Mutations in a Nanobody Facing a DUF982 Domain

The target is a DUF982 domain-containing protein from a Rhizobium species.

Target sequence: MDMWKPPVIIIGTESGAMFTIADSRAAIDFLLMRWTGKLSPAYQTAIYVCGRSIADQKETAAAQEAFLAVLSDAEIAFDFLQ

Starting nanobody and first incumbent, numbered sequentially along the chain: EVQLVESGGGLVQAGGSLRLSCAASGFTLSNYLTTWYRQAPGKEREWVAAIQPKIQIGYADSVKGRFTISRDNSKNTVYLQMNSLKPEDTAVYYCNVFGLRRGDPLLDYWGQGTQVTVSS

The predicted pose of the binder on its target:
Amino acid sequence: MDMWKPPVIIIGTESGAMFTIADSRAAIDFLLMRWTGKLSPAYQTAIYVCGRSIADQKETAAAQEAFLAVLSDAEIAFDFLQ
Amino acid sequence: EVQLVESGGGLVQAGGSLRLSCAASGFTLSNYLTTWYRQAPGKEREWVAAIQPKIQIGYADSVKGRFTISRDNSKNTVYLQMNSLKPEDTAVYYCNVFGLRRGDPLLDYWGQGTQVTVSS
């Protein structure tokens, strides 16, 4: 069980597109394929923690927290999808 | 079948330059995050530079302005150009390739490392 509860919705992208991130796989896909900001220490931490969460099928809360830290560091607005 | 091979390390005097290469075989590098890490004796591995599929780039503060990461897709190789080298840059440098492709397992590969030694 690797779903985030609740999922995160990314609102403040430069393009105006919204993205729903419901697990660590979606987070990594966003960071690899949709990310347009600089690659920072927070970015690297999120990649590592989300990757570990997939591999170990654990630590989903830590993965979500690390991902949100990337969004906060880049001042990208998000909300939780309730 | 999947291989990452780092090369280009060596001994250089402070102020000098080296270019490291991370050559991949068995997969297409440009689909993944490529990261250079380094580890000096007795220290934890530290992040140095990264390049991702959309060509976004990042550097650790300690190397910003002196190191440049780049990717040559025709050679399936990522480079780290290291200028103005300092004794503090002495370490084994590792390249890591990480990511997902649709339908593929998570890729997380490390090279064997290449030694960089900067003499004062």

The structures and binding effects described here are all computed predictions; none has been measured.

1. The first mutant carries P53I, G58S and L106N. In CDR2, P53 packs against target residues L32 and M33, while G58 just grazes target L39. In CDR3, L106 rests on target G51. Predicted affinity falls far below the incumbent's, and the incumbent stays. The model finds no reliable placement for the mutant, so there are no new contacts to read and no mutation can be singled out.

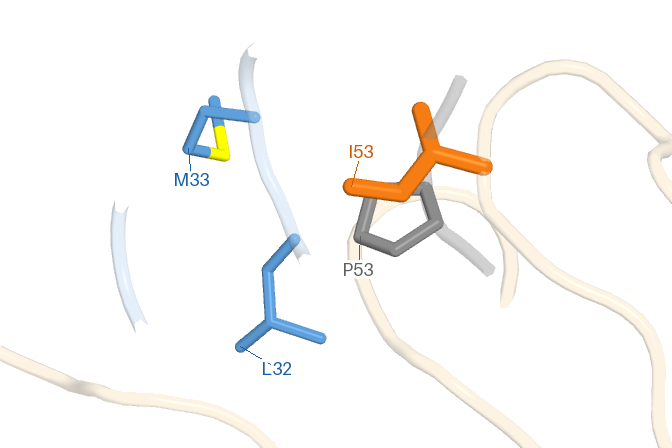
P53I beside target residues L32 and M33, with the old side chain in gray, the new one in orange and the target in blue. Dashes in these pictures mark polar contacts in a single prediction; the discussion ignores those that don't recur across predictions.

2. Starting again from the incumbent, this mutant combines L33R and P53V. L33, in CDR1, lies against target Y43 and I47; P53 covers target L32 and M33. Predicted affinity falls, and the incumbent is kept. R33 now packs on target L32 and hydrogen-bonds to Q44, V53 only skims L32 and M33, and binder W47 loses L39, S40 and P41. One likely cost is the charge that replaces a nonpolar side chain beside I47.

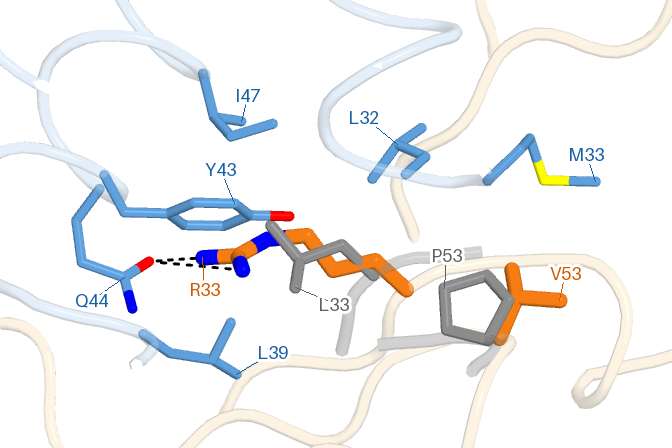
L33R and P53V near target residues L32, M33, L39, Y43, Q44 and I47.

3. The next mutant has K54I, G58K and L100P. K54 in CDR2 packs on target M33, G58 grazes L39, and L100 in CDR3 covers target R25 and I28. There is a large fall in predicted affinity, so the incumbent remains. Again the model cannot place the mutant dependably, and the contacts offer no explanation.

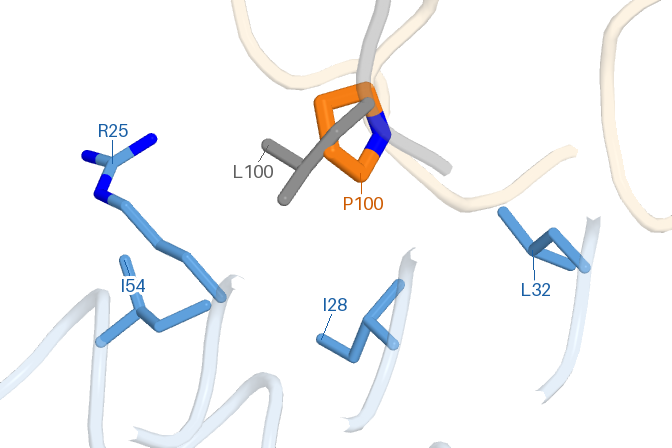
L100P, laid onto the earlier design's pose, near target residues R25, I28, L32 and I54.

4. P53M, L100E and L106F come together here. In the incumbent, P53 touches target L32 and M33, L100 touches R25 and I28, and L106 touches G51. Predicted affinity drops, and these mutations are not carried forward. E100 gains a salt bridge with target R25 but sits close to D29, which has the same charge. Neither M53 nor F106 holds a lasting contact with the target. Repulsion from D29 may offset the new salt bridge, though the blame could be shared.

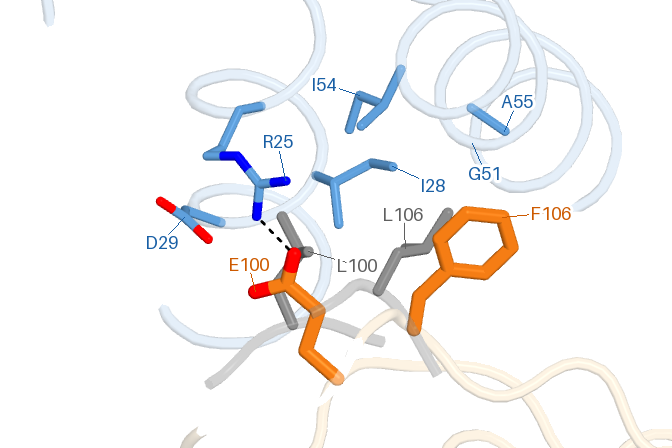
L100E and L106F near target residues R25, I28, D29, G51, I54 and A55.

5. This mutant pairs L33T with G58Y. L33 still lies on target Y43 and I47, and G58 still brushes L39. Predicted affinity falls sharply; the incumbent holds its place. No trustworthy pose emerges. Threonine is smaller and more polar than leucine, so it probably suits the nonpolar surface of I47 less well, but the tyrosine at 58 may matter as much.

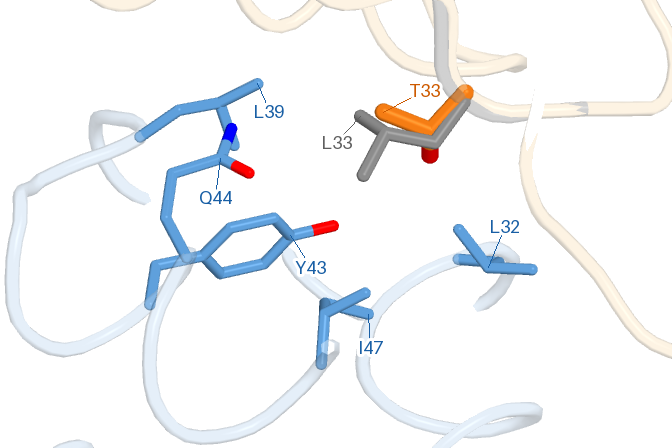
L33T, laid onto the earlier design's pose, near target residues L32, L39, Y43, Q44 and I47.

6. T35N, P53W and G58L make up the next mutant. T35, in CDR1, lightly touches target Q44; P53 packs on L32 and M33; G58 skims L39. The outcome is a steep fall in predicted affinity, and the incumbent is unchanged. With no dependable pose for the mutant, the cause stays open.

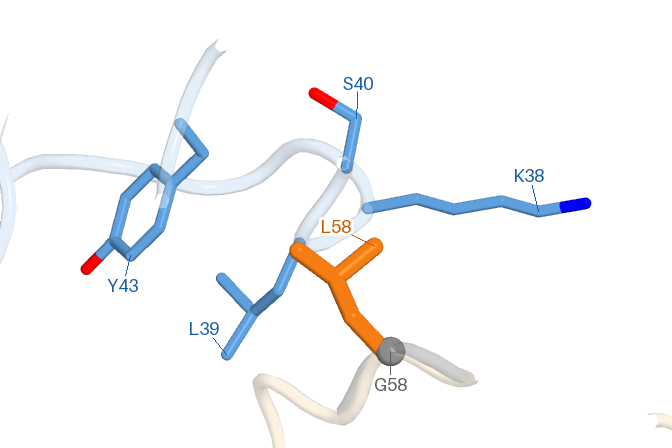
G58L, laid onto the earlier design's pose, near target residues K38, L39, S40 and Y43.

7. Here K54M is joined by R102P. K54 packs on target M33, whereas R102, in CDR3, has no lasting contact with the target. Predicted affinity rises, and the mutant, with both mutations, becomes the incumbent. M54 keeps the contact with M33, and P102 lightly touches R25. Elsewhere, binder T35 and W47 engage target Q44 more fully, while F98 loses I28. Uncharged methionine may suit M33 better than lysine does, but R102P is not separated from it.

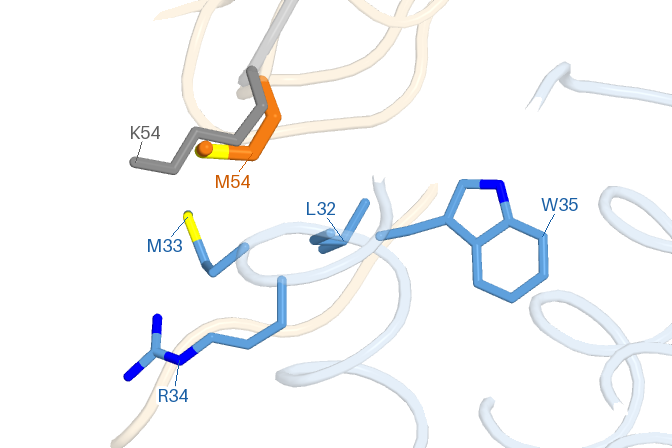
K54M near target residues L32, M33, R34 and W35.

8. On the new incumbent, the mutations are G58D and R101L. G58 grazes target L39, and R101 in CDR3 packs on M33. Predicted affinity falls a long way, so the incumbent stays. D58 gains a salt bridge with target K38 and a hydrogen bond to the backbone of L39, and L101 gives up M33 for a backbone hydrogen bond to R25. Meanwhile, T35 and W47 lose their hydrogen bonds to Q44. The local gain in charge pairing probably does not repay those losses.

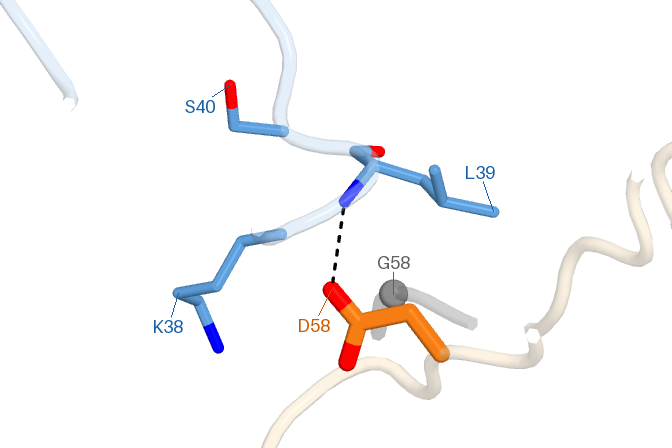
G58D near target residues K38, L39 and S40.

9. I57F and F98L are tried together. I57 in CDR2 shares a backbone-to-backbone hydrogen bond with target L39, and F98 in CDR3 packs on I47, Y48 and G51. Predicted affinity rises, and both mutations are carried forward in a new incumbent. F57 keeps the backbone bond; L98 keeps I47 and Y48 but leaves G51. Binder L33, Q52 and N96 gain contacts with Q44, Y43 and Q44 respectively. Leucine, smaller but still nonpolar, seems to suit I47, although the two mutations cannot be told apart.

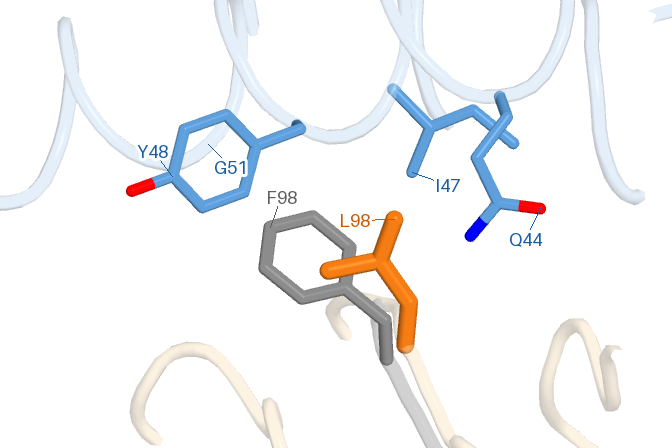
F98L near target residues Q44, I47, Y48 and G51.

10. The next mutant contains Y32F and G58K. Y32 in CDR1 only brushes target L32, as G58 does L39. A large drop in predicted affinity follows, and the incumbent is retained. F32 has no lasting contact, while K58 packs on L39. Binder L33 loses I47 and T35 loses its packing on Q44. A side chain bulkier than glycine at 58 may crowd the surface at L39, but Y32F could contribute.

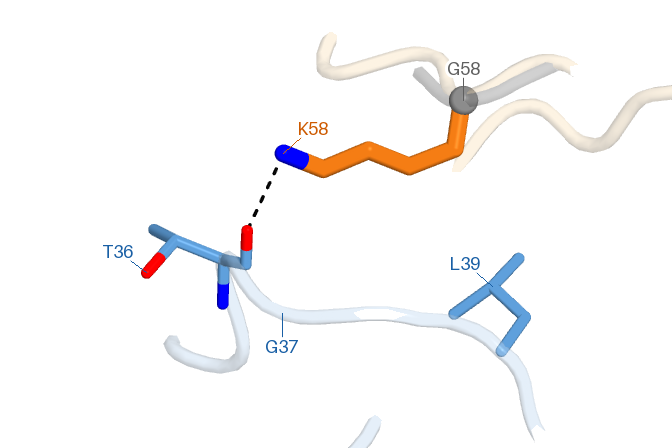
G58K, with the old binder laid onto the new pose, near target residues T36, G37 and L39.

11. F57E and L98H are introduced together. F57 bonds through its backbone to the backbone of target L39, and L98 packs on I47 and Y48. Predicted affinity falls heavily; neither mutation is kept. The model gives no reliable pose. Histidine is more polar than leucine and so probably a poorer partner for I47, though the charge added at 57 may also hurt.

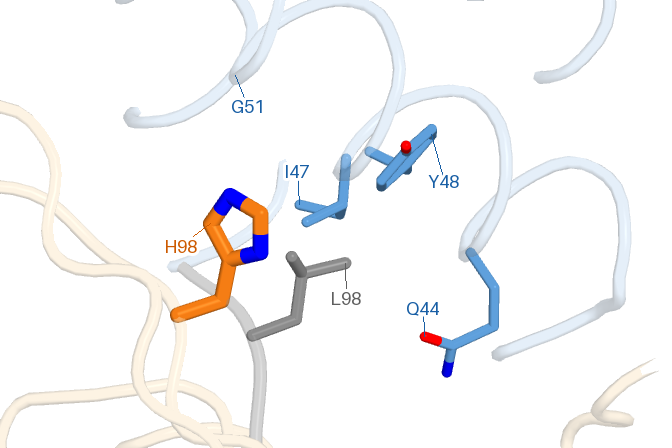
L98H near target residues Q44, I47, Y48 and G51.

12. This mutant brings Q52N, Q56R and P105G. Q52, in CDR2, hydrogen-bonds to Y43 and to the backbone of L31 and L32, and packs on L39. Q56 packs on target T36, and P105 in CDR3 has no lasting contact. Predicted affinity rises, and all three mutations enter the incumbent. N52 keeps L39 and Y43 but drops the backbone bonds; R56 covers both T36 and L39; G105 still touches nothing steadily. Arginine's greater length may help it cover more of the loop, but the gain belongs to the trio.

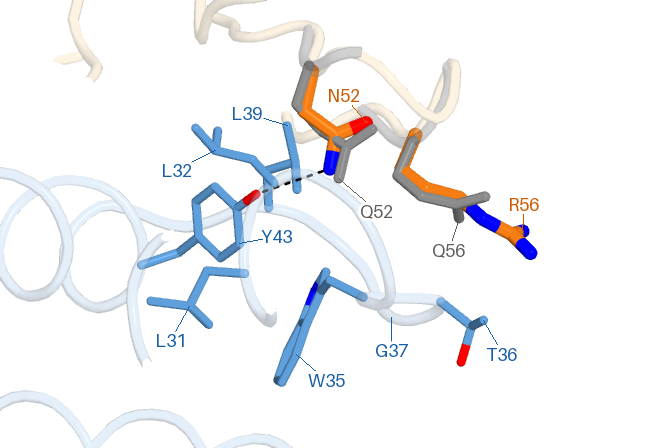
Q52N and Q56R near target residues L31, L32, W35, T36, G37, L39 and Y43.

13. R56N, G58A and D104E follow. R56 packs on target T36 and L39, G58 grazes L39, and D104 in CDR3 lightly touches R25. Predicted affinity falls far, leaving the incumbent in place. N56 keeps both contacts and adds a hydrogen bond to the backbone of W35, A58 packs on L39, and E104 loses R25. Binder W47 loses L39 and Q44, and A50 loses L39. Even alanine's small bulk at 58 may disturb this packing, though no mutation is isolated.

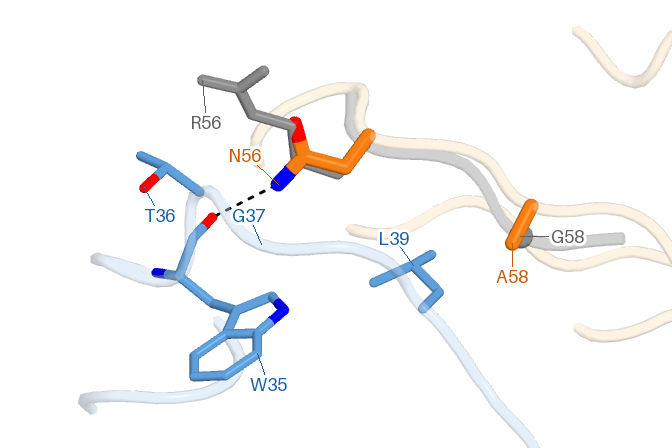
R56N and G58A near target residues W35, T36, G37 and L39.

14. Now R56L, F57T and D108N are combined. R56 covers target T36 and L39, F57 makes its backbone bond with L39, and D108 in CDR3 grazes Y48. Predicted affinity is essentially unchanged, and the incumbent is retained. L56 keeps its contacts and adds W35, T57 preserves the backbone bond, and N108 still grazes Y48; binder L100 loses R25. Because residue 57 bonds through its backbone, its side chain may be open to some exchange.

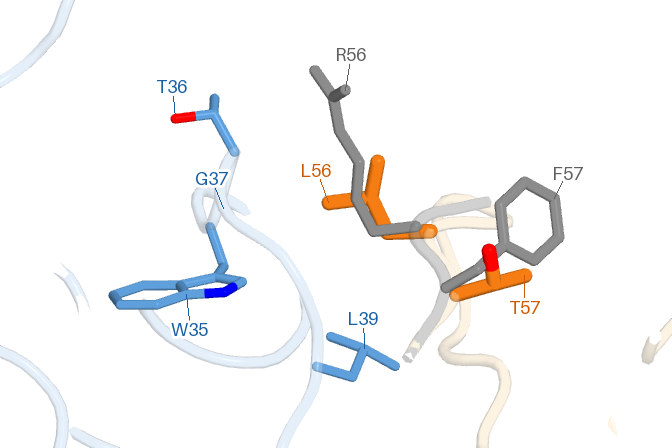
R56L and F57T near target residues W35, T36, G37 and L39.

15. Two tyrosines enter CDR1, as N31Y and L33Y. N31 brushes target L32 and M33, while L33 packs on Y43, Q44 and I47. Predicted affinity falls markedly, so the incumbent stands. Y33 keeps those contacts and adds L39 and a hydrogen bond to Q44; Y31 touches only L32, lightly. However, binder T35 and W47 lose contacts with Q44. The larger tyrosine at 33 may push these neighbors aside.

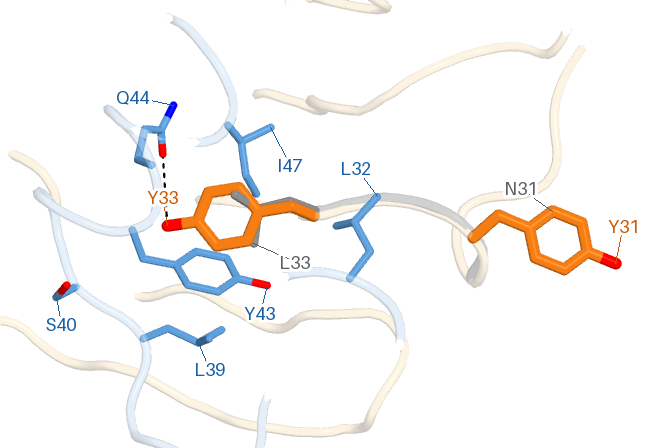
L33Y and N31Y near target residues L32, L39, S40, Y43, Q44 and I47.

16. N52H and L106A form the next mutant. N52 packs on target L39 and hydrogen-bonds to Y43; L106 packs on Y48, G51 and R52. Predicted affinity falls far short of the incumbent's, which remains. H52 holds L39 and Y43 and reaches L31 and L32 as well, but A106 keeps only G51. Binder P53 and M54 lose M33, and R56 loses L39. Alanine's smaller side chain probably leaves part of the target helix uncovered, and bulkier H52 may add to the harm.

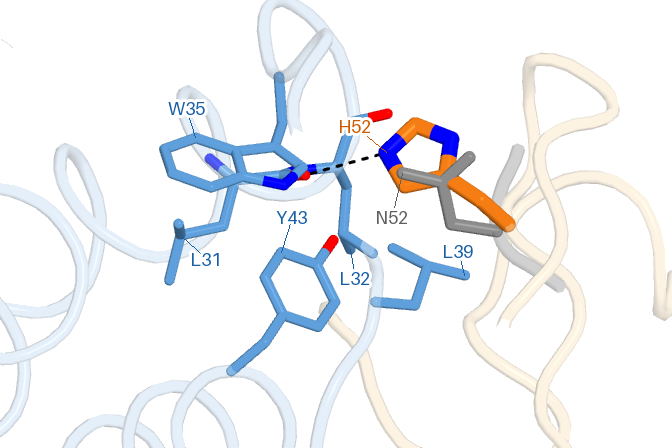
N52H near target residues L31, L32, W35, L39 and Y43.

17. The pair here is N52K and R56V. N52 touches target L39 and Y43, and R56 touches T36 and L39. Predicted affinity falls, and the incumbent persists. K52 hydrogen-bonds to the backbone of L32 and W35 and packs on L32, W35 and L39, but loses Y43. V56 keeps only L39, and binder F57 loses its backbone bond with L39. That lost bond may outweigh what lysine gains.

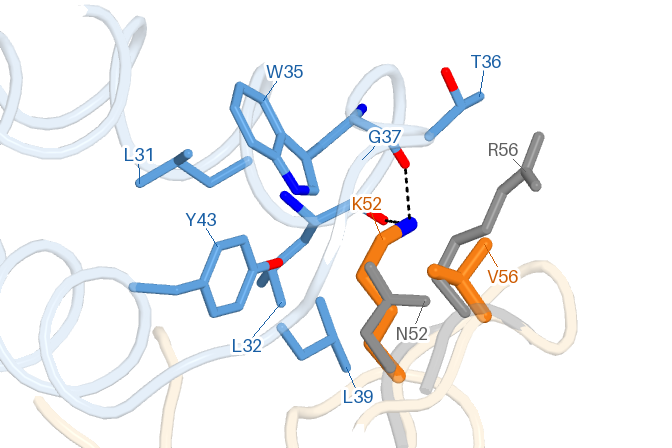
N52K and R56V near target residues L31, L32, W35, T36, G37, L39 and Y43.

18. L33M and G58L are made together. L33 packs on target Y43, Q44 and I47, and G58 skims L39. Predicted affinity falls by a wide margin; the incumbent is kept. M33 of the binder holds only Y43, while L58 packs on L39, S40 and P41. Binder W47 loses L39, and T35 loses its packing on Q44. Bulk at 58 may again be displacing neighbors, with the poorer fit at 33 as a second suspect.

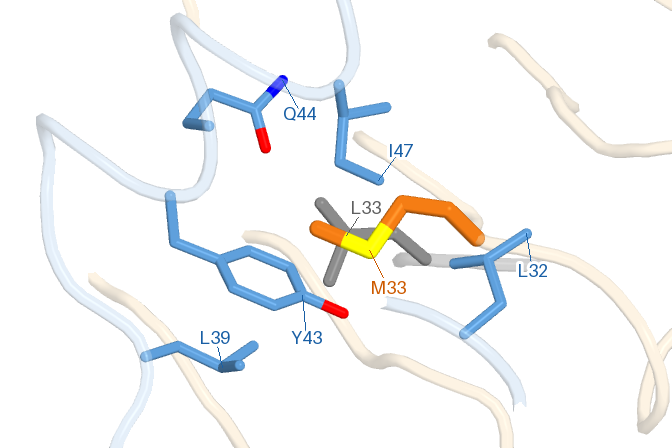
L33M near target residues L32, L39, Y43, Q44 and I47.

19. This mutant carries R56G, L98E and G103F. R56 packs on target T36 and L39, L98 on Q44, I47 and Y48, and G103 in CDR3 lightly touches R25. Predicted affinity falls steeply, and the incumbent is not replaced. G56 merely grazes the loop, E98 hydrogen-bonds to Q44 and still packs on I47 but loses Y48, and F103 has no lasting contact. A charged side chain against nonpolar I47 is a likely cost, though not an isolated one.

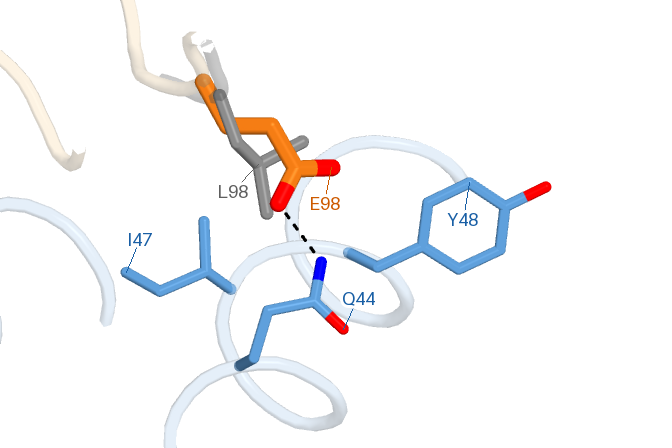
L98E near target residues Q44, I47 and Y48.

The overall best is the mutant from trial 12, which differs from the start by Q52N, K54M, Q56R, I57F, F98L, R102P and P105G. Its predicted affinity is far above the starting design's, and the model places its interface with confidence.

Final nanobody: EVQLVESGGGLVQAGGSLRLSCAASGFTLSNYLTTWYRQAPGKEREWVAAINPMIRFGYADSVKGRFTISRDNSKNTVYLQMNSLKPEDTAVYYCNVLGLRPGDGLLDYWGQGTQVTVSS

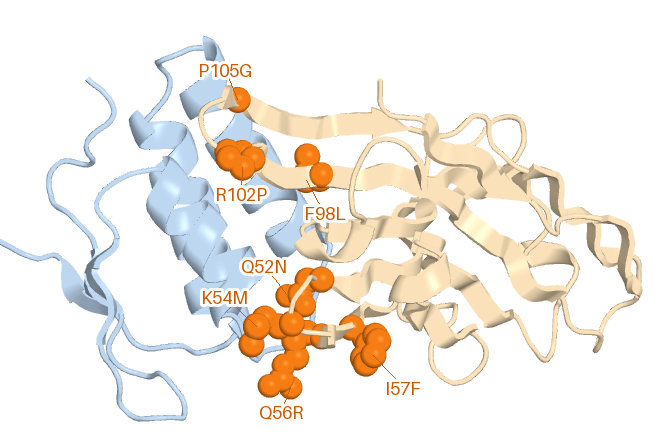
The whole final complex, with the target in pale blue, the binder in pale orange and the side chains that differ from the start as orange spheres.

What this target wants from a binder, as far as the predictions show, is a nonpolar core ringed by a few polar contacts. Binder L33 and L98 form that core over target Y43, Q44, I47 and Y48. At 33, arginine, threonine, tyrosine and methionine all accompany losses, so leucine is favored over even another nonpolar residue. At 98, leucine is favored and histidine or glutamate is best avoided. L100 and L106 extend the core along the target's helices, and every replacement tried at either position comes with a fall.

Around the core, T35, W47 and N96 hydrogen-bond to target Q44, and mutants that disturb the first two often fare badly. N52 reaches Y43 and L39; histidine and lysine there gain contacts yet accompany losses. P53 and M54 cover M33, and no substitute for P53 appears in an improved mutant. Position 54 favors methionine, although isoleucine appears in a poor mutant.

Along the target loop, residue 56 needs enough side chain to cover T36 and L39: arginine serves, and leucine may do as well. Residue 57 matters for its backbone bond to L39, so phenylalanine and perhaps threonine are acceptable, while glutamate is doubtful. Glycine at 58 is the safest choice, since every mutant that replaces it falls far. Because mutations always came in groups, these lessons are preferences suggested by the predictions, not proven rules.